Student: A loop tryptophan stands out among this site's charged residues. The target is an SRPBCC domain-containing protein from Amycolatopsis: MPYPPERLWAFLVSKEGAEIWLGPGAELPRERGAVYETANGTTGEIRSFHEGDRIRLTWRPKDWDHDSTMQVTVSGTGQKSTLRFHQEWLSGPEERAGQRAYWKDVTERVVAALAER

The starting antibody Fv, numbered sequentially along each chain, is: VH: EVQLQESGPSLVKPSQTLSLTCSVTGDSIKKNIWSWIRKFPGNKLEYMGYIIGEGSTYYHPSLKSRISITRDTSKNQHYLQLSSVTTEDTATYYCANLSYGYWGEGTLVTVSA VL: DIVLTQSPATLSVTPGDSVSLSCRASQSVYEDLHWYQQKSHESPRLLIKYASVLMSGIPSRFSGSGSGTDFTLSINSVETEDFGMYFCQQDVTPPVTFGGGTKLEIK

This is the structural model for those sequences.
């Protein structure tokens, strides 16, 4: 992304940014063990929060019968940054493909929102 | 409030199939990850595998040819089967939900002639 | 599989002593490292989640620290009910793995 990693991070942890990747109505907690729930029923807990670097959390959309773990990482130097979503504890290849498509869409929406600023 | 209880035979002969039941109260097994873990003499813990609410399973590769984890949601129970047992399968067997840290009391299974 | 190595294997102490139990991972588990206590004939009891989050109902003399590959469970002023087995567990990626355990026993 053609943005400093600090700017990308600031957006991701803002209310507007969190609503894109966590879901509508999300408020991203910073404390380990803090729970979240979105308006569309995604729930989870914060596992770790490293400011400017990475967040790990559990991730369970309302239609799922199990938790997964998700890591969002921001890296880069100068005027370039990389946004990465990594997910574990998915039930199989179909769920993996669906989540890959979901995070691709989220990434495009983040890019669009940052371009408007 | 959530309780797990293992049940089944405490003695199994070599080459037979070990069969255990986990009965869950206070929550539905239709959701979450439900695991089997065993503790060998000498206190070594081994993760055996899990079943999730929709019925998909994971088995540790070392057990994959001998293990089966199944469920009956109407009884709120899940089951462990381990075939072709040897004396090396002697252990205390636990069912657990590791996401919440809930474990059953465990049941000792001895494999002996 | 991620190997968790606990040390020491046995720790002999007098009630009132403060102790530290080590858990080392063969690769980074970030903060996805949890601590259990197990006494004879009891279910494992979750003490600490996410390296450092004390579970509700667990005495404040227990604490956890560490990140990545090196983790510590600390007990400040050991009480007689604290004797038993302690083990660490990771769930960063399948399969779940456990440490070999540390036995905390009375001197």
């Amino acid at each position: 992304m053609p943005y400093p990693p600090e700017r990308l991070w600031a957006f991701l942890v803002s209310k507007e940014g969190a609503e894109i990747w966590l879901g509508p109505g999300a408020e991203l907690p910073r404390e380990r063990g803090a729970v979240y729930e979105t308006a569309n029923g995604t729930t989870g807990e914060i596992r770790s929060f490293h400011e400017g670097d990475r967040i790990r959390l559990t991730w369970r959309p309302k239609d799922w019968d199990h938790d997964s773990t998700m890591q969002v990482t921001v890296s880069g130097t100068g005027q370039k940054s990389t946004l990465r979503f990594h997910q574990e504890w998915l039930s199989g290849p179909e769920e993996r493909a669906g989540q890959r498509a979901y995070w691709k869409d989220v990434t495009e929406r983040v890019v669009a929102a940052l371009a408007e600023r | 409030e959530v309780q797990l209880q293992e049940s089944g035979p405490s003695l199994v002969k070599p080459s037979q199939t070990l069969s255990l039941t986990c009965s869950v109260t206070g929550d539905s097994i239709k959701k979450n990850i439900w695991s089997w873990i065993r503790k060998f003499p000498g206190n070594k813990l081994e993760y055996m595998g899990y079943i999730i609410g929709e019925g998909s399973t994971y088995y540790h590769p070392s057990l994959k040819s001998r293990i089966s984890i199944t469920r009956d949601t109407s009884k709120n129970q899940h089951y462990l089967q381990l075939s072709s047992v040897t004396t090396e399968d002697t252990a205390t067997y636990y069912c657990a939900n590791l996401s919440y840290g809930y474990w059953g009391e465990g049941t000792l299974v001895t494999v002996s002639a | 599989d991620i190997v968790l190595t606990q040390s020491p294997a046995t720790l002999s102490v007098t009630p009132g002593d403060s102790v530290s139990l080590s858990c080392r991972a063969s690769q980074s588990v970030y903060e996805d490292l949890h601590w259990y206590q197990q006494k004879s004939h009891e279910s494992p009891r979750l003490l600490i989640k996410y390296a450092s989050v004390l579970m509700s109902g667990i005495p404040s003399r227990f604490s956890g620290s560490g990140s990545g590959t090196d983790f510590t469970l600390s007990i400040n002023s050991v009480e007689t009910e604290d004797f038993g087995m302690y083990f660490c567990q990771q769930d960063v990626t399948p399969p779940v793995t456990f440490g070999g355990g540390t036995k905390l026993e009375i001197k």

Tutor: Every structure and binding outcome here is computed, not measured. Antibody residues are labelled heavy-chain or light-chain; the rest, like that tryptophan, W89, are the target's.

Student: Should I worry that light-chain Y30->F + V92->E might wreck binding?

Tutor: Yes, predicted binding falls sharply. Light-chain Y30 rests against R54, R56 and Q71, and the mutant has no reliable pose. Either losing the hydroxyl or putting an acid near E88 could be responsible.

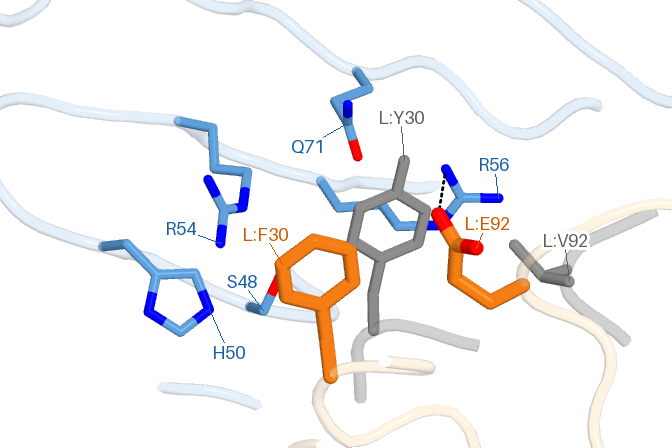
Light-chain Y30->F + V92->E with R54, R56 and Q71, showing old side chains gray, new ones orange and target residues blue. Here and below, any dashes link polar atoms that lie close in one sampled model; the description keeps to bonds found in a majority of the models.

Student: Light-chain T93->R: good idea or bad?

Tutor: Good, predicted affinity rises, and this becomes the parent for further mutations. Threonine hydrogen-bonds to E88; arginine lies against it, probably benefiting from the opposite charge.

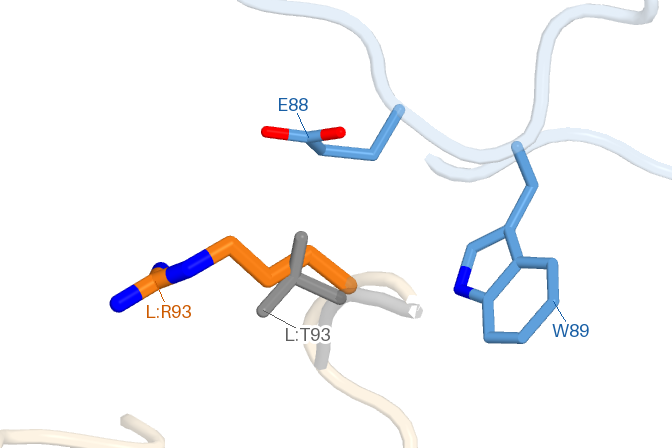
Light-chain T93->R with E88 and W89.

Student: Would heavy-chain S99->H help or hurt?

Tutor: Neither, really, in the prediction, so the parent stays. Serine grazes D67; histidine also reaches E45, R47 and T58, apparently too lightly to matter.

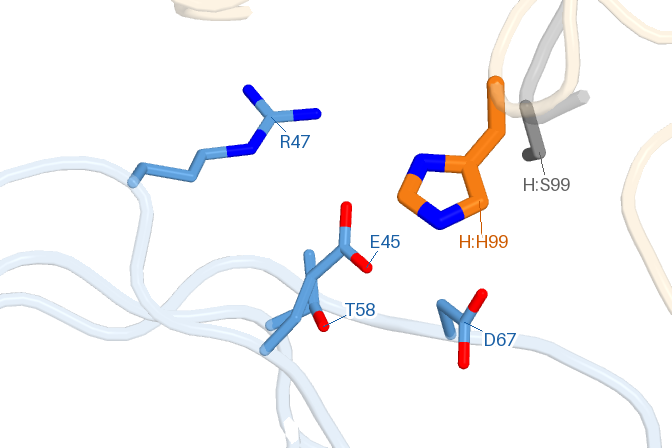
Heavy-chain S99->H with E45, R47, T58 and D67.

Student: Does light-chain K49->R + A51->K + P94->A bind less or more avidly than the parent?

Tutor: Far less, by prediction, with no dependable placement. In the parent, light-chain K49 pairs with E45, light-chain A51 brushes R32, and light-chain P94 sits against W89. Lysine may repel R32, or alanine may cover W89 poorly.

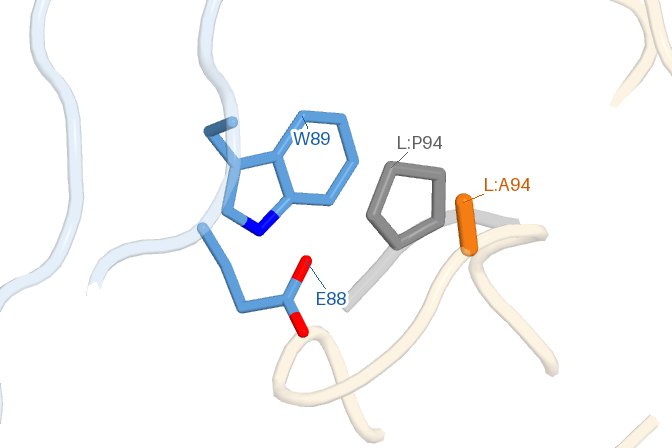
Light-chain P94->A, overlaid on the parent's pose, with E88 and W89.

Student: Should heavy-chain I52->T + S99->H + Y100->R worry me?

Tutor: No, binding is expected to improve, and all three carry forward. Heavy-chain R100 forms a salt bridge with D67, despite nearby R60, where tyrosine had no stable contact. Threonine gives up isoleucine's packing against H66, and histidine stays peripheral. The bridge plausibly helps, though this round doesn't isolate it.

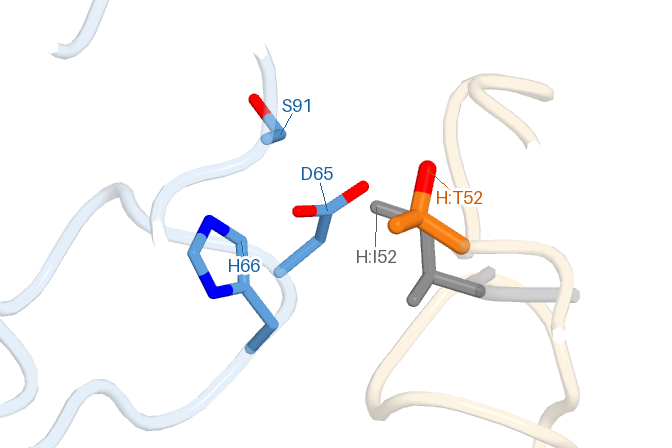
Heavy-chain I52->T with D65, H66 and S91.

Student: Is heavy-chain K30->R + K31->R + I33->A a good idea?

Tutor: Yes, modelled affinity rises, giving a new parent. Heavy-chain R31 gains a backbone hydrogen bond to R60, and heavy-chain N32 recovers an R60 bond lost last round. Alanine surrenders packing against H66 and W89, while heavy-chain position 30 still just skims D65. Perhaps this CDR-H1 loop settles better.

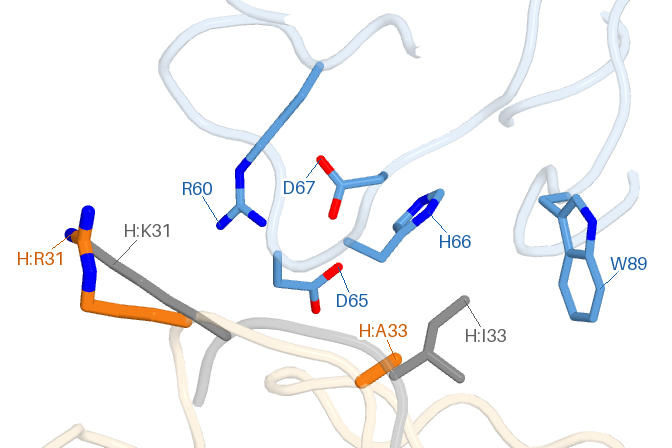
Heavy-chain K31->R + I33->A with R60, D65, H66 and W89.

Student: Would light-chain R93->Y help or hurt?

Tutor: Hurt badly, the prediction says. The parent's arginine now forms a salt bridge with E88, and the mutant finds no convincing pose. A bulky, neutral ring presumably cannot replace that flexible positive charge.

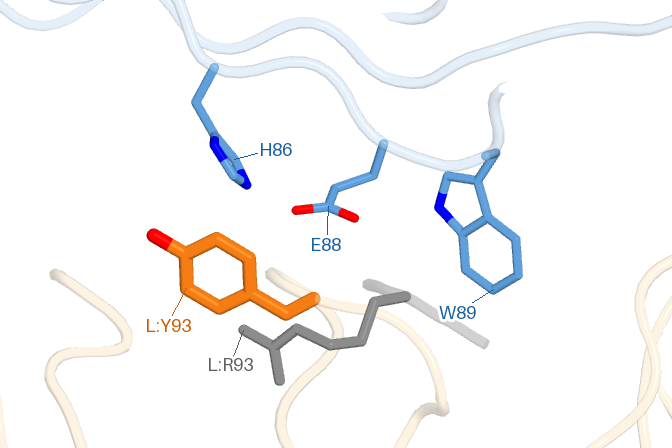
Light-chain R93->Y with H86, E88 and W89.

Student: Is heavy-chain N32->G + E54->K + light-chain V53->I less or more avid?

Tutor: Much less, as modelled. Lysine adds a bond to D63's backbone and isoleucine keeps the R32 contact, but glycine loses asparagine's bond to R60. Heavy-chain R31 also releases R60, and heavy-chain R100 loses its D67 bridge, suggesting that the whole patch loosens.

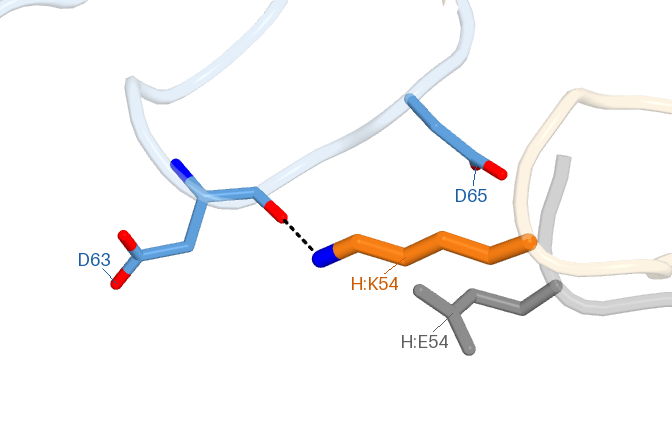
Heavy-chain E54->K with D63 and D65.

Student: Heavy-chain S56->P + light-chain R93->Q: good or bad?

Tutor: Bad; predicted binding drops. Proline, like serine, hardly meets S91. Glutamine still lies against E88 but loses the salt bridge, which again suggests that charge matters, though proline may contribute.

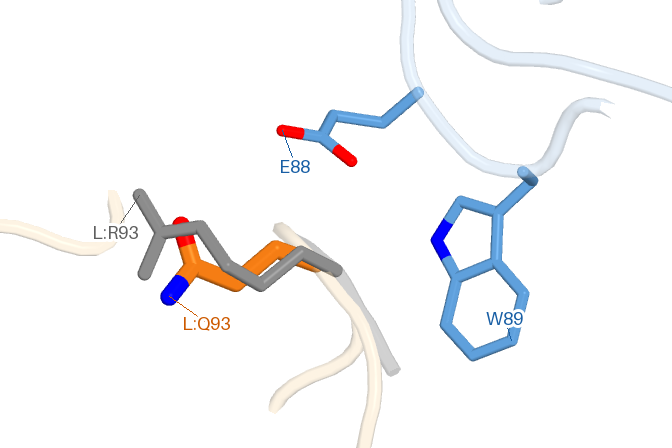
Light-chain R93->Q with E88 and W89.

Student: Might heavy-chain G53->Y + light-chain P94->Y wreck binding?

Tutor: Yes, it is predicted to worsen greatly, leaving the pose uncertain. The glycine makes a backbone hydrogen bond to D65, and the proline presses against W89. Either spot may lack room for tyrosine.

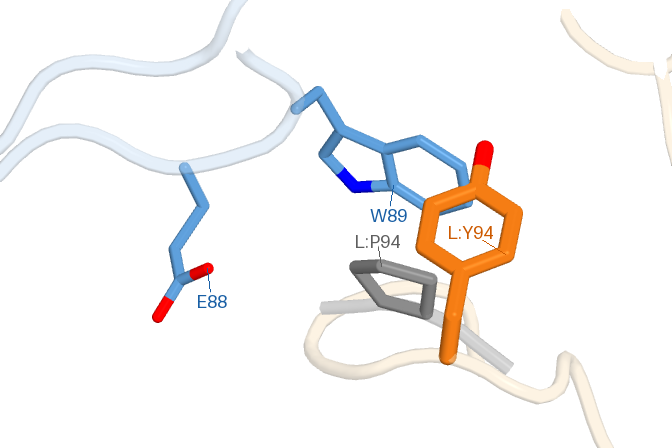
Light-chain P94->Y, overlaid on the parent's pose, with E88 and W89.

Student: Does heavy-chain A33->T help or hurt?

Tutor: Neither; computed binding holds steady, and alanine stays. Both residues skim D65 and H66. Light-chain V92 gains a backbone bond to W89 while heavy-chain N32 loses its R60 bond, possibly an even trade.

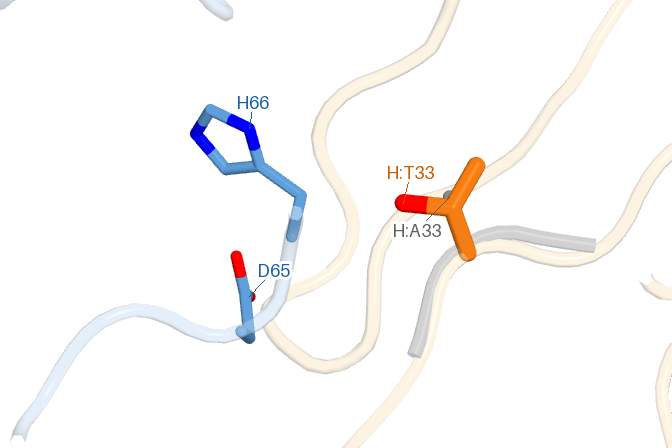
Heavy-chain A33->T with D65 and H66.

Student: Would heavy-chain E54->I + light-chain E31->I bind less or more avidly?

Tutor: Far less, in a different predicted pose. Light-chain E31 bridges to R54 and hydrogen-bonds to S48 and H50; its replacement lies against A101 and D105 instead. Heavy-chain position 54 loses D65. Isoleucine's side chain cannot make polar bonds, which probably removes an anchor.

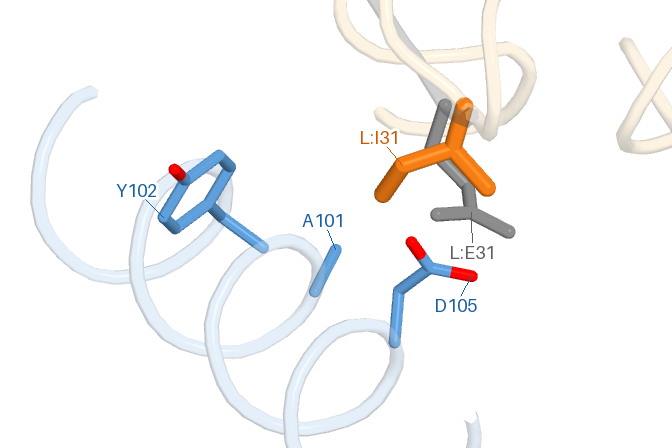
Light-chain E31->I, with the parent overlaid on the new pose, beside A101, Y102 and D105.

Student: Should I be uneasy about heavy-chain G53->K + light-chain D91->M + P94->L?

Tutor: Yes, expect much weaker binding, with no trustworthy pose. Methionine cannot reproduce light-chain D91's salt bridge with R47, and the other mutations may disturb contacts with D65 and W89. Their effects can't be separated.

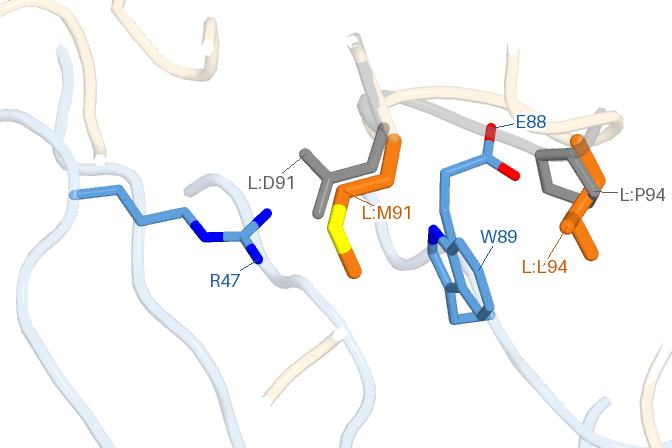
Light-chain D91->M + P94->L with R47, E88 and W89.

Student: Light-chain E31->D + S52->D + V92->I: good idea or bad?

Tutor: Bad; computed affinity plunges and the placement is unresolved. The shorter acid may fall short of S48, H50 and R54. Replacing light-chain S52's hydrogen bond to R32, or adding bulk near W89, could also cost.

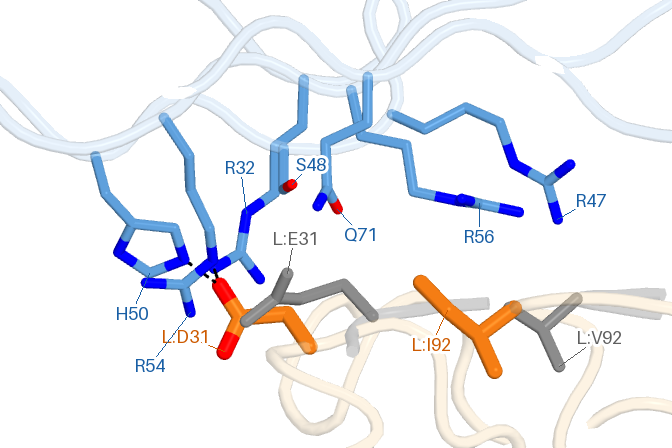
Light-chain E31->D + V92->I with R32, S48, H50, R54 and R56.

Student: Would heavy-chain L98->F + light-chain V96->A help or hurt?

Tutor: Help, according to the prediction, and both are kept. Alanine contacts W89 as valine did, and neither leucine nor phenylalanine steadily touches the target, so direct contacts don't explain it. Heavy-chain A33 gains a backbone bond with D65 and light-chain D91 settles against W89, hinting at a subtle repacking.

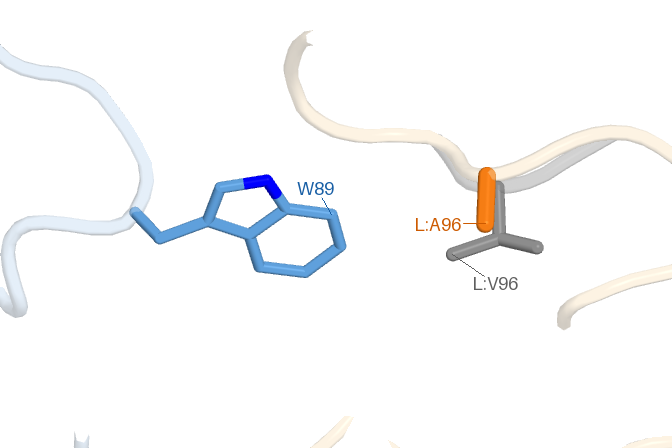
Light-chain V96->A with W89.

Student: Which design is best overall?

Tutor: That one, predicted to bind far better than the start, with a confidently modelled interface. It carries heavy-chain K30->R + K31->R + I33->A + I52->T + L98->F + S99->H + Y100->R and light-chain T93->R + V96->A: VH: EVQLQESGPSLVKPSQTLSLTCSVTGDSIRRNAWSWIRKFPGNKLEYMGYITGEGSTYYHPSLKSRISITRDTSKNQHYLQLSSVTTEDTATYYCANFHRGYWGEGTLVTVSA VL: DIVLTQSPATLSVTPGDSVSLSCRASQSVYEDLHWYQQKSHESPRLLIKYASVLMSGIPSRFSGSGSGTDFTLSINSVETEDFGMYFCQQDVRPPATFGGGTKLEIK

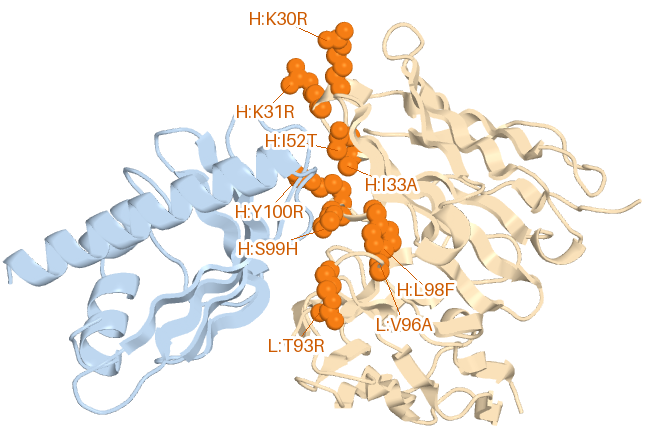
The final complex, target pale blue and antibody pale orange, with mutated side chains as orange spheres.

Student: What does this target want from a binder?

Tutor: The predictions favor matched charges. Acids at light-chain 31, 32 and 91 meet R54, R56 and R47, while light-chain K49, light-chain R93 and heavy-chain R100 face E45, E88 and D67. They also favor enclosing W89 with compact light-chain P94 and A96 and aromatic heavy-chain Y47 and Y50. Heavy-chain positions 31 to 33, 53 and 54 supply hydrogen bonds to R60 and D65, mostly involving backbone.

They disfavor tyrosine, and probably glutamine, at light-chain 93. Replacing light-chain E31, light-chain P94 or heavy-chain G53 also looks risky, although those warnings come only from combined mutations.